# Fitting an antibody to an arginine-rich patch on a thioesterase

An arginine projects from a helix of bacterial fluoroacetyl-CoA thioesterase, right beside a tyrosine. It offers a binder a charged tip, a long aliphatic stem and backbone atoms for hydrogen bonding. Around it lie more arginines, a strand and a loop with consecutive prolines. This enzyme is our target, and the binder is an antibody Fv with two chains, VH and VL.

Target sequence: MVDFARYIPPDASAETQRRVSKAMSVNPPRRPGGEVLSTPALVLVMERTCVRACQRYLPPGFTTVGYHLDVRHLAPLRMGEVVRVRARLEALEGNKLTFQVEAFGPNGQKIGEGIHRRAIIPIKG

Starting design: VH: QVQLVESGPGRVKPSQTLSLTCTVSGDSISKSTAQWNWIRQPAGKELEWIGRIFHKDATNYNPSLKSRVTISVDRSKNEFSLTLNSVTAADTAVYFCGRVQGFPFLEYWGQGTLVTVSS VL: AIQMTQSPSTLSASVGDRVTITCRASQDIDEELAWYQQKPGKAPKLLIYDDFIRASGVPTRFSGSGSGTEFTLTISSLQPDDFASYYCQQDFQEPTFGRGTKVEIK

Modelled complex:
Amino acid sequence: MVDFARYIPPDASAETQRRVSKAMSVNPPRRPGGEVLSTPALVLVMERTCVRACQRYLPPGFTTVGYHLDVRHLAPLRMGEVVRVRARLEALEGNKLTFQVEAFGPNGQKIGEGIHRRAIIPIKG
Amino acid sequence: QVQLVESGPGRVKPSQTLSLTCTVSGDSISKSTAQWNWIRQPAGKELEWIGRIFHKDATNYNPSLKSRVTISVDRSKNEFSLTLNSVTAADTAVYFCGRVQGFPFLEYWGQGTLVTVSS
Amino acid sequence: AIQMTQSPSTLSASVGDRVTITCRASQDIDEELAWYQQKPGKAPKLLIYDDFIRASGVPTRFSGSGSGTEFTLTISSLQPDDFASYYCQQDFQEPTFGRGTKVEIK
């Protein structure tokens, strides 16, 4: 088995910023200007930020797949505003990565937080 | 403030080995999350990423160059180095070293050093 | 490897012009794209990262946009200091760069 700890530093981390687009939004009030960041879109940015935190360290011929998300969506963020997501590697056990993730709005308000787990796997072909 | 300075010979003969060193100041080469990169630019051509070295001497190399490239670290001197074997005229370029930290982009670059491959 | 197709290769413009440079990736790169400015004899300078975020000290006349495979750098009102070459770079996989766009005085 490849020793992934030789590649991935224990303090691996990443940050992503994204402007909330219409495609990332839901409009629960169903009125103009009611668009806010959806929970699935928040989770997607969180997942992508975890990928960024580890992908650049992977040995050739490897990738990761996500298999666990435990996320709380704590506050709304309006369309046009920027979500800032931080991911931090909390554990690497064999081929399994555990990340802590947090999301913030433009004023530093916490928008969400949680845990994401990924497995390192070989690329076939 | 982080500074990177390339050093090495400006001329290498064909079929020989190109060797360059990047001296790092204002930061530690041993920082676990940093990736230390080599990039080159032939005259009038695009930038080409050569490779990087990081945490516990792990390396990634450009697939087109990997058979000829070695990148290494001298932690006691706070330096990292490039070795490119079997050079040809096509390897004539300005060579840059650079750091990636936290974000996947090259915020810090050396000034570059021209290496000419000729007889 | 991910190919970055940059256009135009050369652009002639005057001070005050709005300039747009395009970069197309051969696959979806999830907005992991940077723009660099390079003047003759100098190292590239990071302008924009993650598609739209200006690096520290970069004037607001520089902006980036795009998603997926197609990205643009815009200079809203060209200044004398902006005559240079511009490169895009993806870091979704092994870093690759566009061939560059030289912005010249008309």
């Amino acid at each position: 088995m490849v020793d992934f700890a030789r590649y991935i530093p224990p303090d691996a981390s990443a940050e992503t910023q994204r402007r909330v687009s219409k495609a990332m939004s839901v409009n629960p009030p169903r009125r103009p200007g009611g668009e806010v960041l959806s929970t699935p879109a928040l989770v997607l940015v969180m997942e992508r930020t975890c990928v960024r935190a580890c992908q650049r360290y992977l040995p050739p011929g490897f990738t990761t797949v996500g298999y666990h998300l435990d996320v709380r969506h704590l506050a709304p963020l309006r369309m046009g505003e920027v979500v800032r997501v931080r991911a931090r590697l909390e554990a690497l056990e064999g081929n399994k990565l555990t990340f802590q993730v947090e999301a913030f709005g433009p004023n530093g308000q916490k928008i969400g937080e949680g845990i994401h787990r990924r497995a390192i796997i070989p690329i076939k072909g | 403030q982080v500074q990177l300075v390339e050093s090495g010979p400006g001329r290498v003969k064909p079929s020989q080995t190109l060797s360059l060193t990047c001296t790092v100041s204002g930061d530690s080469i041993s920082k676990s999350t940093a990736q230390w990169n080599w990039i080159r630019q032939p005259a009038g051509k695009e930038l080409e990423w050569i490779g990087r070295i990081f945490h516990k001497d792990a390396t990634n190399y450009n697939p087109s160059l990997k058979s000829r490239v070695t990148i290494s670290v001298d932690r006691s001197k706070n330096e990292f180095s490039l070795t490119l074997n079997s050079v040809t005229a096509a390897d004539t370029a300005v060579y840059f070293c650079g750091r990636v930290q936290g974000f996947p982009f090259l915020e810090y670059w050396g000034q570059g050093t021209l290496v000419t491959v000729s007889s | 490897a991910i190919q970055m197709t940059q256009s135009p290769s050369t652009l002639s413009a005057s001070v005050g012009d709005r300039v747009t440079i395009t970069c197309r990736a051969s696959q979806d790169i999830d907005e992991e794209l940077a723009w660099y400015q390079q003047k003759p004899g100098k190292a590239p300078k990071l302008l924009i990262y993650d598609d739209f975020i200006r690096a520290s000290g970069v004037p607001t006349r520089f902006s980036g946009s795009g998603s997926g495979t197609e990205f643009t750098l815009t200079i809203s009102s060209l200044q004398p200091d902006d005559f240079a070459s511009y490169y895009c770079q993806q870091d979704f996989q092994e870093p690759t760069f566009g061939r560059g766009t030289k912005v010249e005085i008309k």

Numbering runs sequentially along each chain and follows no antibody scheme. The structures and the direction of every binding change are computed, with no measurement to confirm them.

The arginine is target Arg56. In the starting model, VH touches it, its neighbour Tyr57 and the stretch from Ala5 to Asp11, while acidic VL residues pair with target Arg18, Arg48 and Arg52. Each variant is built on the running best and compared with it.

## 1. VH p.Gln101Gly

Predicted affinity falls with this CDR-H3 mutation. The glutamine only brushes target Arg56, whereas the glycine hydrogen-bonds to it through its backbone. However, VH Gln35 loses a hydrogen bond to the same arginine. That trade, or the extra flexibility of glycine, may account for the drop. The starting design remains the running best.

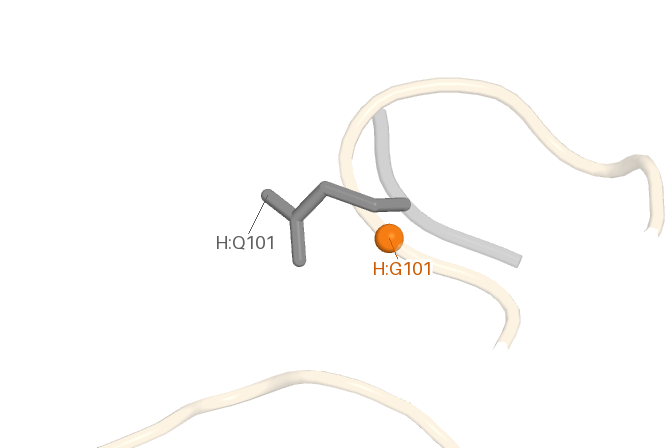
VH p.Gln101Gly, with the old side chain gray and the new residue orange; target residues are blue in close-ups, but none is near enough to appear here. Throughout, dashed lines are the polar contacts of just the one model drawn; some don't hold up in repeat predictions, and the text doesn't count them.

## 2. VH p.Gly102Pro and p.Pro104Ser, VL p.Gln93Arg

This variant is expected to be a weaker binder and is dropped. In CDR-H3, Pro102 makes a backbone hydrogen bond to target Arg56, but Ser104 gives up the old proline's packing against target Arg52. VL Arg93 merely grazes target Gln55 and Ile123. VH Gln35 also loses its hydrogen bonds to target Arg56 and its packing on Tyr57, so moving the proline may unsettle neighbouring loops.

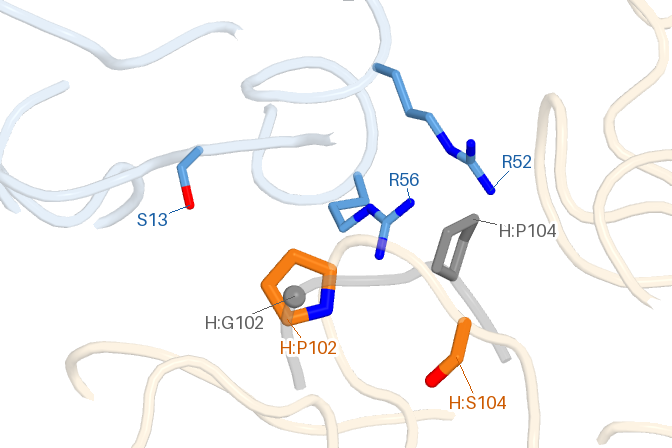
VH p.Gly102Pro and p.Pro104Ser beside target Ser13, Arg52 and Arg56.

## 3. VH p.His55Asp

The calculation strongly disfavors this CDR-H2 mutation, so histidine stays. His55 lies against target Tyr7, Ile8 and Pro9 and hydrogen-bonds to the backbone of Ala5. With aspartate, the antibody cannot be placed reliably on the target. A short, charged side chain is probably a poor substitute for a ring on this fairly nonpolar surface.

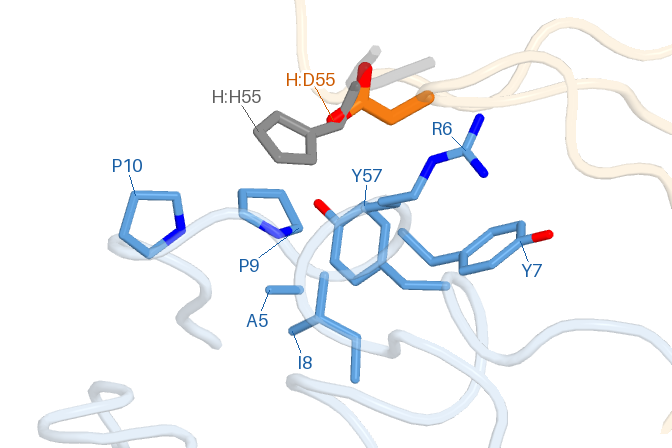
VH p.His55Asp with target Ala5 through Pro10 and Tyr57.

## 4. VH p.Thr33Arg, VL p.Asp30Gly and p.Phe52His

Predicted affinity falls sharply, and the running best is unchanged. All three original residues touch the target: VH Thr33 at Pro9, Asp11 and Tyr57, VL Asp30 at Arg18 and through a salt bridge to Arg48, and VL Phe52 at Gln17 and Arg18. The variant yields no trustworthy complex, so its new contacts are unknown and the blame cannot be divided.

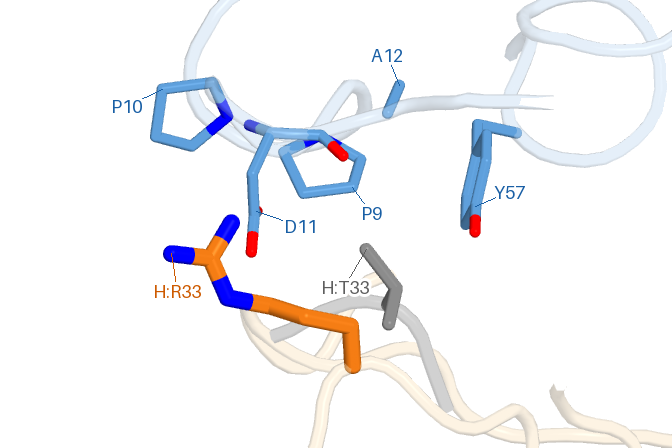
VH p.Thr33Arg, laid onto the earlier design's pose, near target Pro9 through Ala12 and Tyr57.

## 5. VH p.Pro104Ser, VL p.Glu31Gln and p.Phe92Val

This combination is predicted to bind more tightly and becomes the running best. In CDR-L1, Gln31 replaces a salt bridge to target Arg18 with a hydrogen bond and packing. VL Val92 lightly touches target Gln55 and Arg56, where phenylalanine had no lasting contact.

VH position 104 leaves target Arg52, and the backbones of VH Ser104 and Gly102 now hydrogen-bond to target Arg56. VH Phe103 gains packing on target Ala14, although VH Thr33 and Gln35 lose hydrogen bonds. Serine has the backbone NH that proline lacks, which may help. Yet it makes no such bond in variant 2, so its value seems to depend on its neighbours.

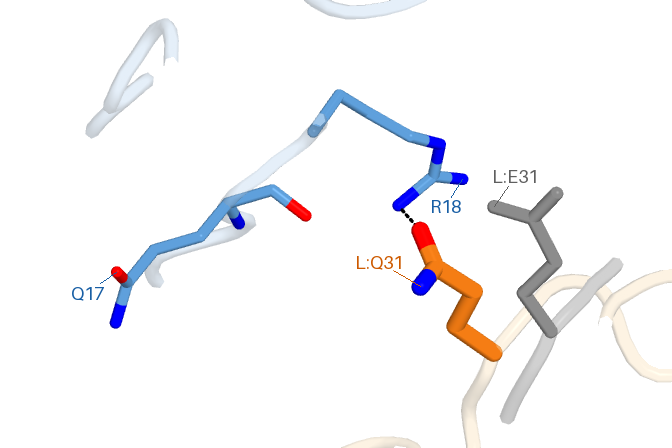
VL p.Glu31Gln next to target Gln17 and Arg18.

## 6. VH p.Ala58Val, p.Thr59Arg and p.Gly102Ser

The result is expected to be a much weaker binder and is set aside. In CDR-H2, Val58 keeps alanine's contact with target Tyr7 but loses Arg6, and Arg59 only skims target Pro60. Ser102 preserves the backbone bond to target Arg56. Elsewhere, VH Thr33, Gln35 and Arg52 lose contacts, suggesting that the added bulk shifts how VH sits.

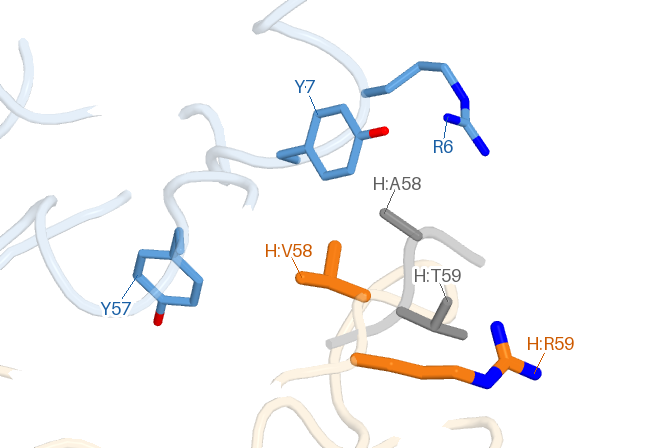
VH p.Ala58Val and p.Thr59Arg with target Arg6, Tyr7 and Tyr57.

## 7. VH p.Ser104Gly, VL p.Asp50Tyr and p.Ile53Val

These mutations are heavily disfavored by the calculation, and none is kept. In CDR-L2, Tyr50 rests against target Arg52 but cannot reproduce aspartate's salt bridge, while Val53 loses a faint contact with target Gln17. VH Gly104 lacks serine's backbone bond to target Arg56. Losing polar partners for both arginines is a plausible cause.

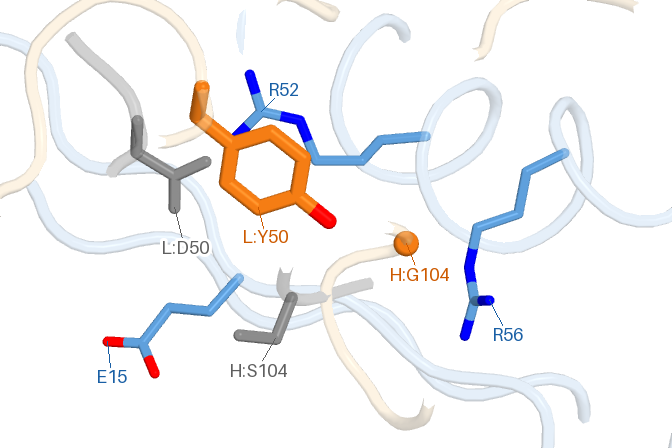
VL p.Asp50Tyr and VH p.Ser104Gly near target Glu15, Arg52 and Arg56.

## 8. VH p.Gln35Trp

With this CDR-H1 mutation, the antibody is predicted to bind far more weakly, so glutamine stays. Gln35 packs against target Tyr57 in the running best, whereas the tryptophan variant has no dependable binding pose. The large, rigid indole may simply not fit.

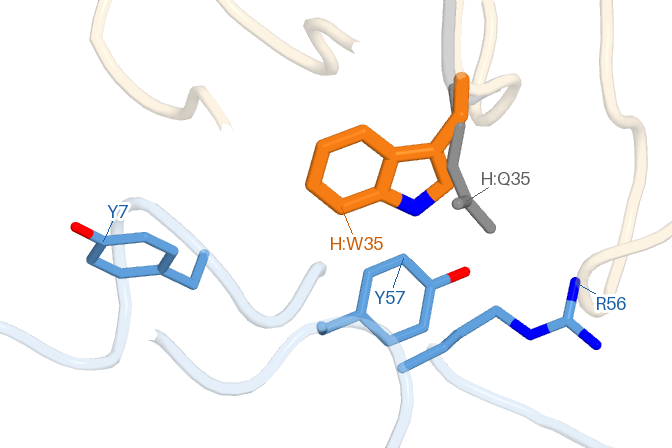
VH p.Gln35Trp, laid onto the earlier design's pose, with target Tyr7, Arg56 and Tyr57.

## 9. VH p.Asp57Trp and p.Thr59Ser, VL p.Asp28Glu

Predicted affinity falls steeply, and the variant is discarded. The CDR-H2 mutations remove light contacts with target Arg6 and Tyr7. In CDR-L1, Asp28 forms a salt bridge with target Arg48 that Glu28 does not, a reminder that conserving charge need not conserve geometry. VL Gln31 also loses its hydrogen bond to target Arg18. New hydrogen bonds elsewhere apparently fail to compensate.

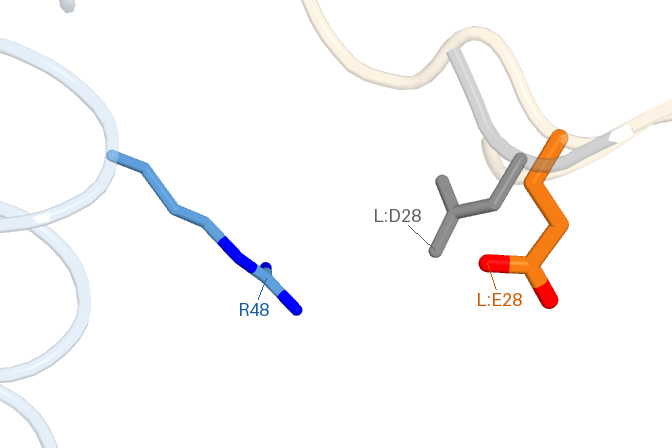
VL p.Asp28Glu beside target Arg48.

## 10. VH p.Phe54Met

Predicted affinity is essentially unchanged, and the running best keeps phenylalanine. Its ring, in CDR-H2, touches target Tyr7 and Tyr57, while methionine retains only Tyr57. A flexible hydrophobic side chain appears sufficient here.

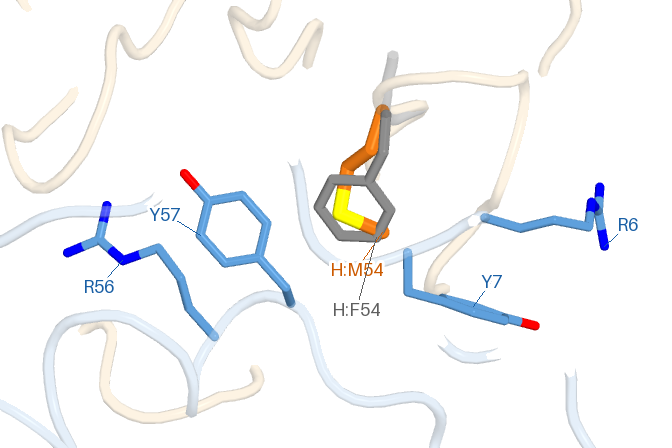
VH p.Phe54Met among target Arg6, Tyr7, Arg56 and Tyr57.

## 11. VH p.Gln35Tyr

This variant is expected to be a far weaker binder and is not retained. Tyrosine loses glutamine's packing on target Tyr57 and only grazes Gln55 and Arg56. VH Thr33, Arg52 and Ala58 shed contacts as VL Phe52 gains some, suggesting a shifted pose. Together with tryptophan, this points to limited room for large aromatics at VH position 35.

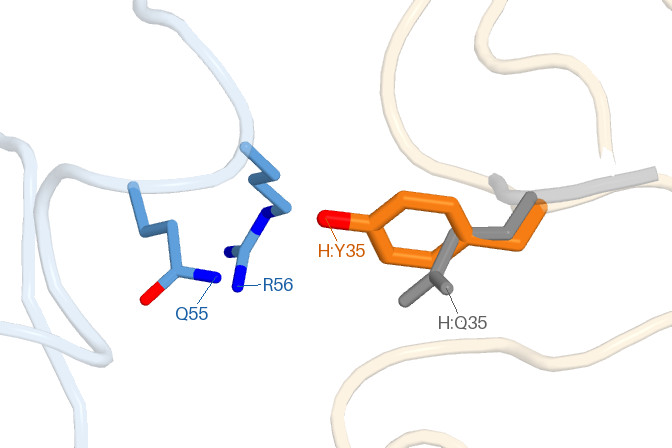
VH p.Gln35Tyr, with the old binder laid onto the new pose, near target Gln55 and Arg56.

## 12. VH p.Phe54Met and p.His55Tyr, VL p.Gln93Arg

The calculation favors this trio, which enters the running best. VH His55 by now packs only on target Pro9, whereas Tyr55 spreads along Arg6 through Pro10. In CDR-L3, Arg93 reaches the backbone of target Phe62 with a hydrogen bond, where glutamine just brushed Gln55. VH Ser32 and Thr33 regain hydrogen bonds to target Asp11 and Tyr57.

There are costs: VH Gln35 loses its packing on target Tyr57, and VH Arg52 exchanges a hydrogen bond to target Arg56 for a close approach of like charges. Since Met54 is neutral alone, the gain probably involves Tyr55, Arg93 or both.

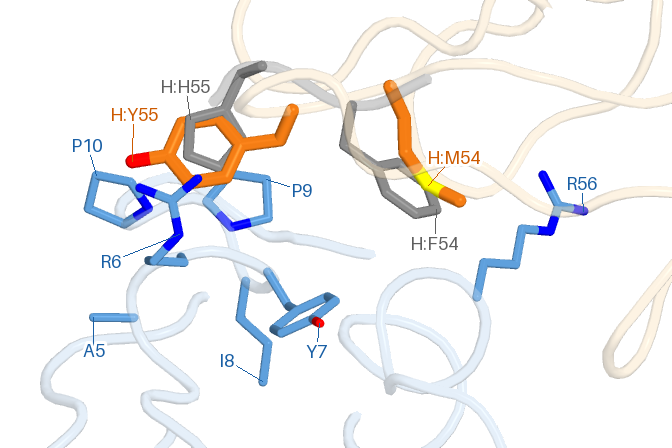
VH p.His55Tyr and p.Phe54Met with target Ala5 through Pro10 and Arg56.

## 13. VH p.Tyr55Leu

The leucine variant is predicted to bind more weakly, so tyrosine stays. Contact with target Arg6 through Pro10 shrinks to Pro9 alone, and VH Ser32 and Thr33 lose their restored hydrogen bonds. Hydrophobicity by itself seems insufficient, and a broad ring probably covers this stretch better.

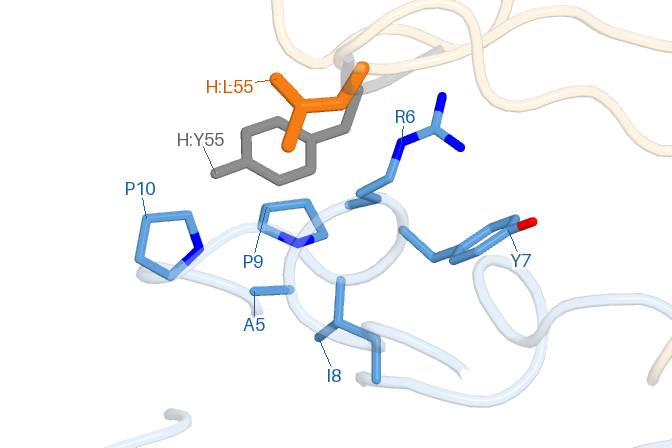
VH p.Tyr55Leu alongside target Ala5 through Pro10.

## 14. VH p.Gln35Leu

Predicted affinity rises, and the mutation is carried forward. Gln35 has only glancing contact with target Arg56 and Tyr57, while leucine packs against both. Nonpolar and close to glutamine in size, it plausibly fills a space too tight for tryptophan or tyrosine.

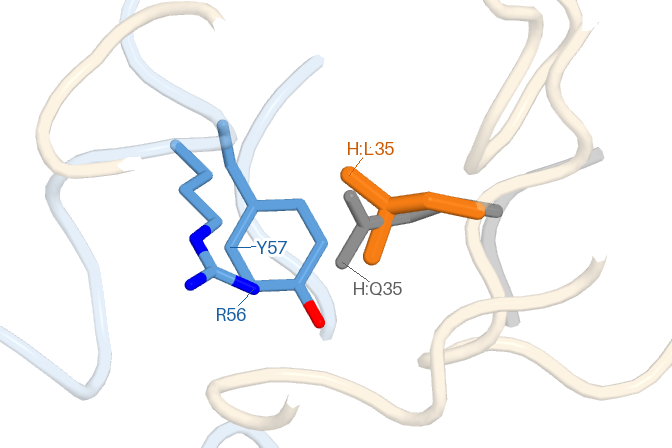
VH p.Gln35Leu beside target Arg56 and Tyr57.

## The final design

Variant 14 is the overall best and is predicted to bind far more tightly than the start. It carries VH p.Gln35Leu, p.Phe54Met, p.His55Tyr and p.Pro104Ser, plus VL p.Glu31Gln, p.Phe92Val and p.Gln93Arg.

Final sequence: VH: QVQLVESGPGRVKPSQTLSLTCTVSGDSISKSTALWNWIRQPAGKELEWIGRIMYKDATNYNPSLKSRVTISVDRSKNEFSLTLNSVTAADTAVYFCGRVQGFSFLEYWGQGTLVTVSS VL: AIQMTQSPSTLSASVGDRVTITCRASQDIDQELAWYQQKPGKAPKLLIYDDFIRASGVPTRFSGSGSGTEFTLTISSLQPDDFASYYCQQDVREPTFGRGTKVEIK

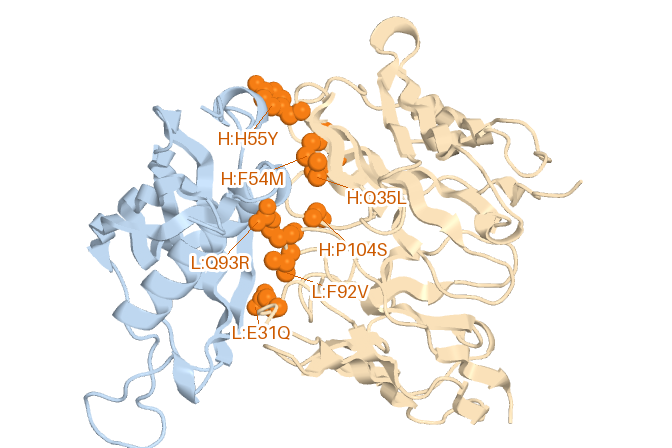
The whole final complex, with the target pale blue, the binder pale orange and the side chains that differ from the start as orange spheres.

## What this target wants

The predictions favor a binder that surrounds target Arg56 and Tyr57. That means a medium aliphatic side chain at VH 35, phenylalanine or methionine at VH 54, and backbone hydrogen bonds from VH Gly102, Phe103 and Ser104. Along target Arg6 through Asp11, they favor a ring such as tyrosine at VH 55, with small polar residues at VH 32 and 33.

VL supplies the countercharges in the final model: Asp30 for target Arg18 and Arg48, Glu32 and Asp50 for target Arg52, and Asp91 for target Arg56. Neutral VL Gln31 can serve at target Arg18, and the long VL Arg93 reaches the target backbone. These preferences are less certain, because no VL mutation is tested alone.

The predictions argue against large aromatics at VH 35, aspartate or leucine at VH 55, and glycine at VH 101. More tentatively, they also argue against giving up the salt bridges to target Arg48 and Arg52.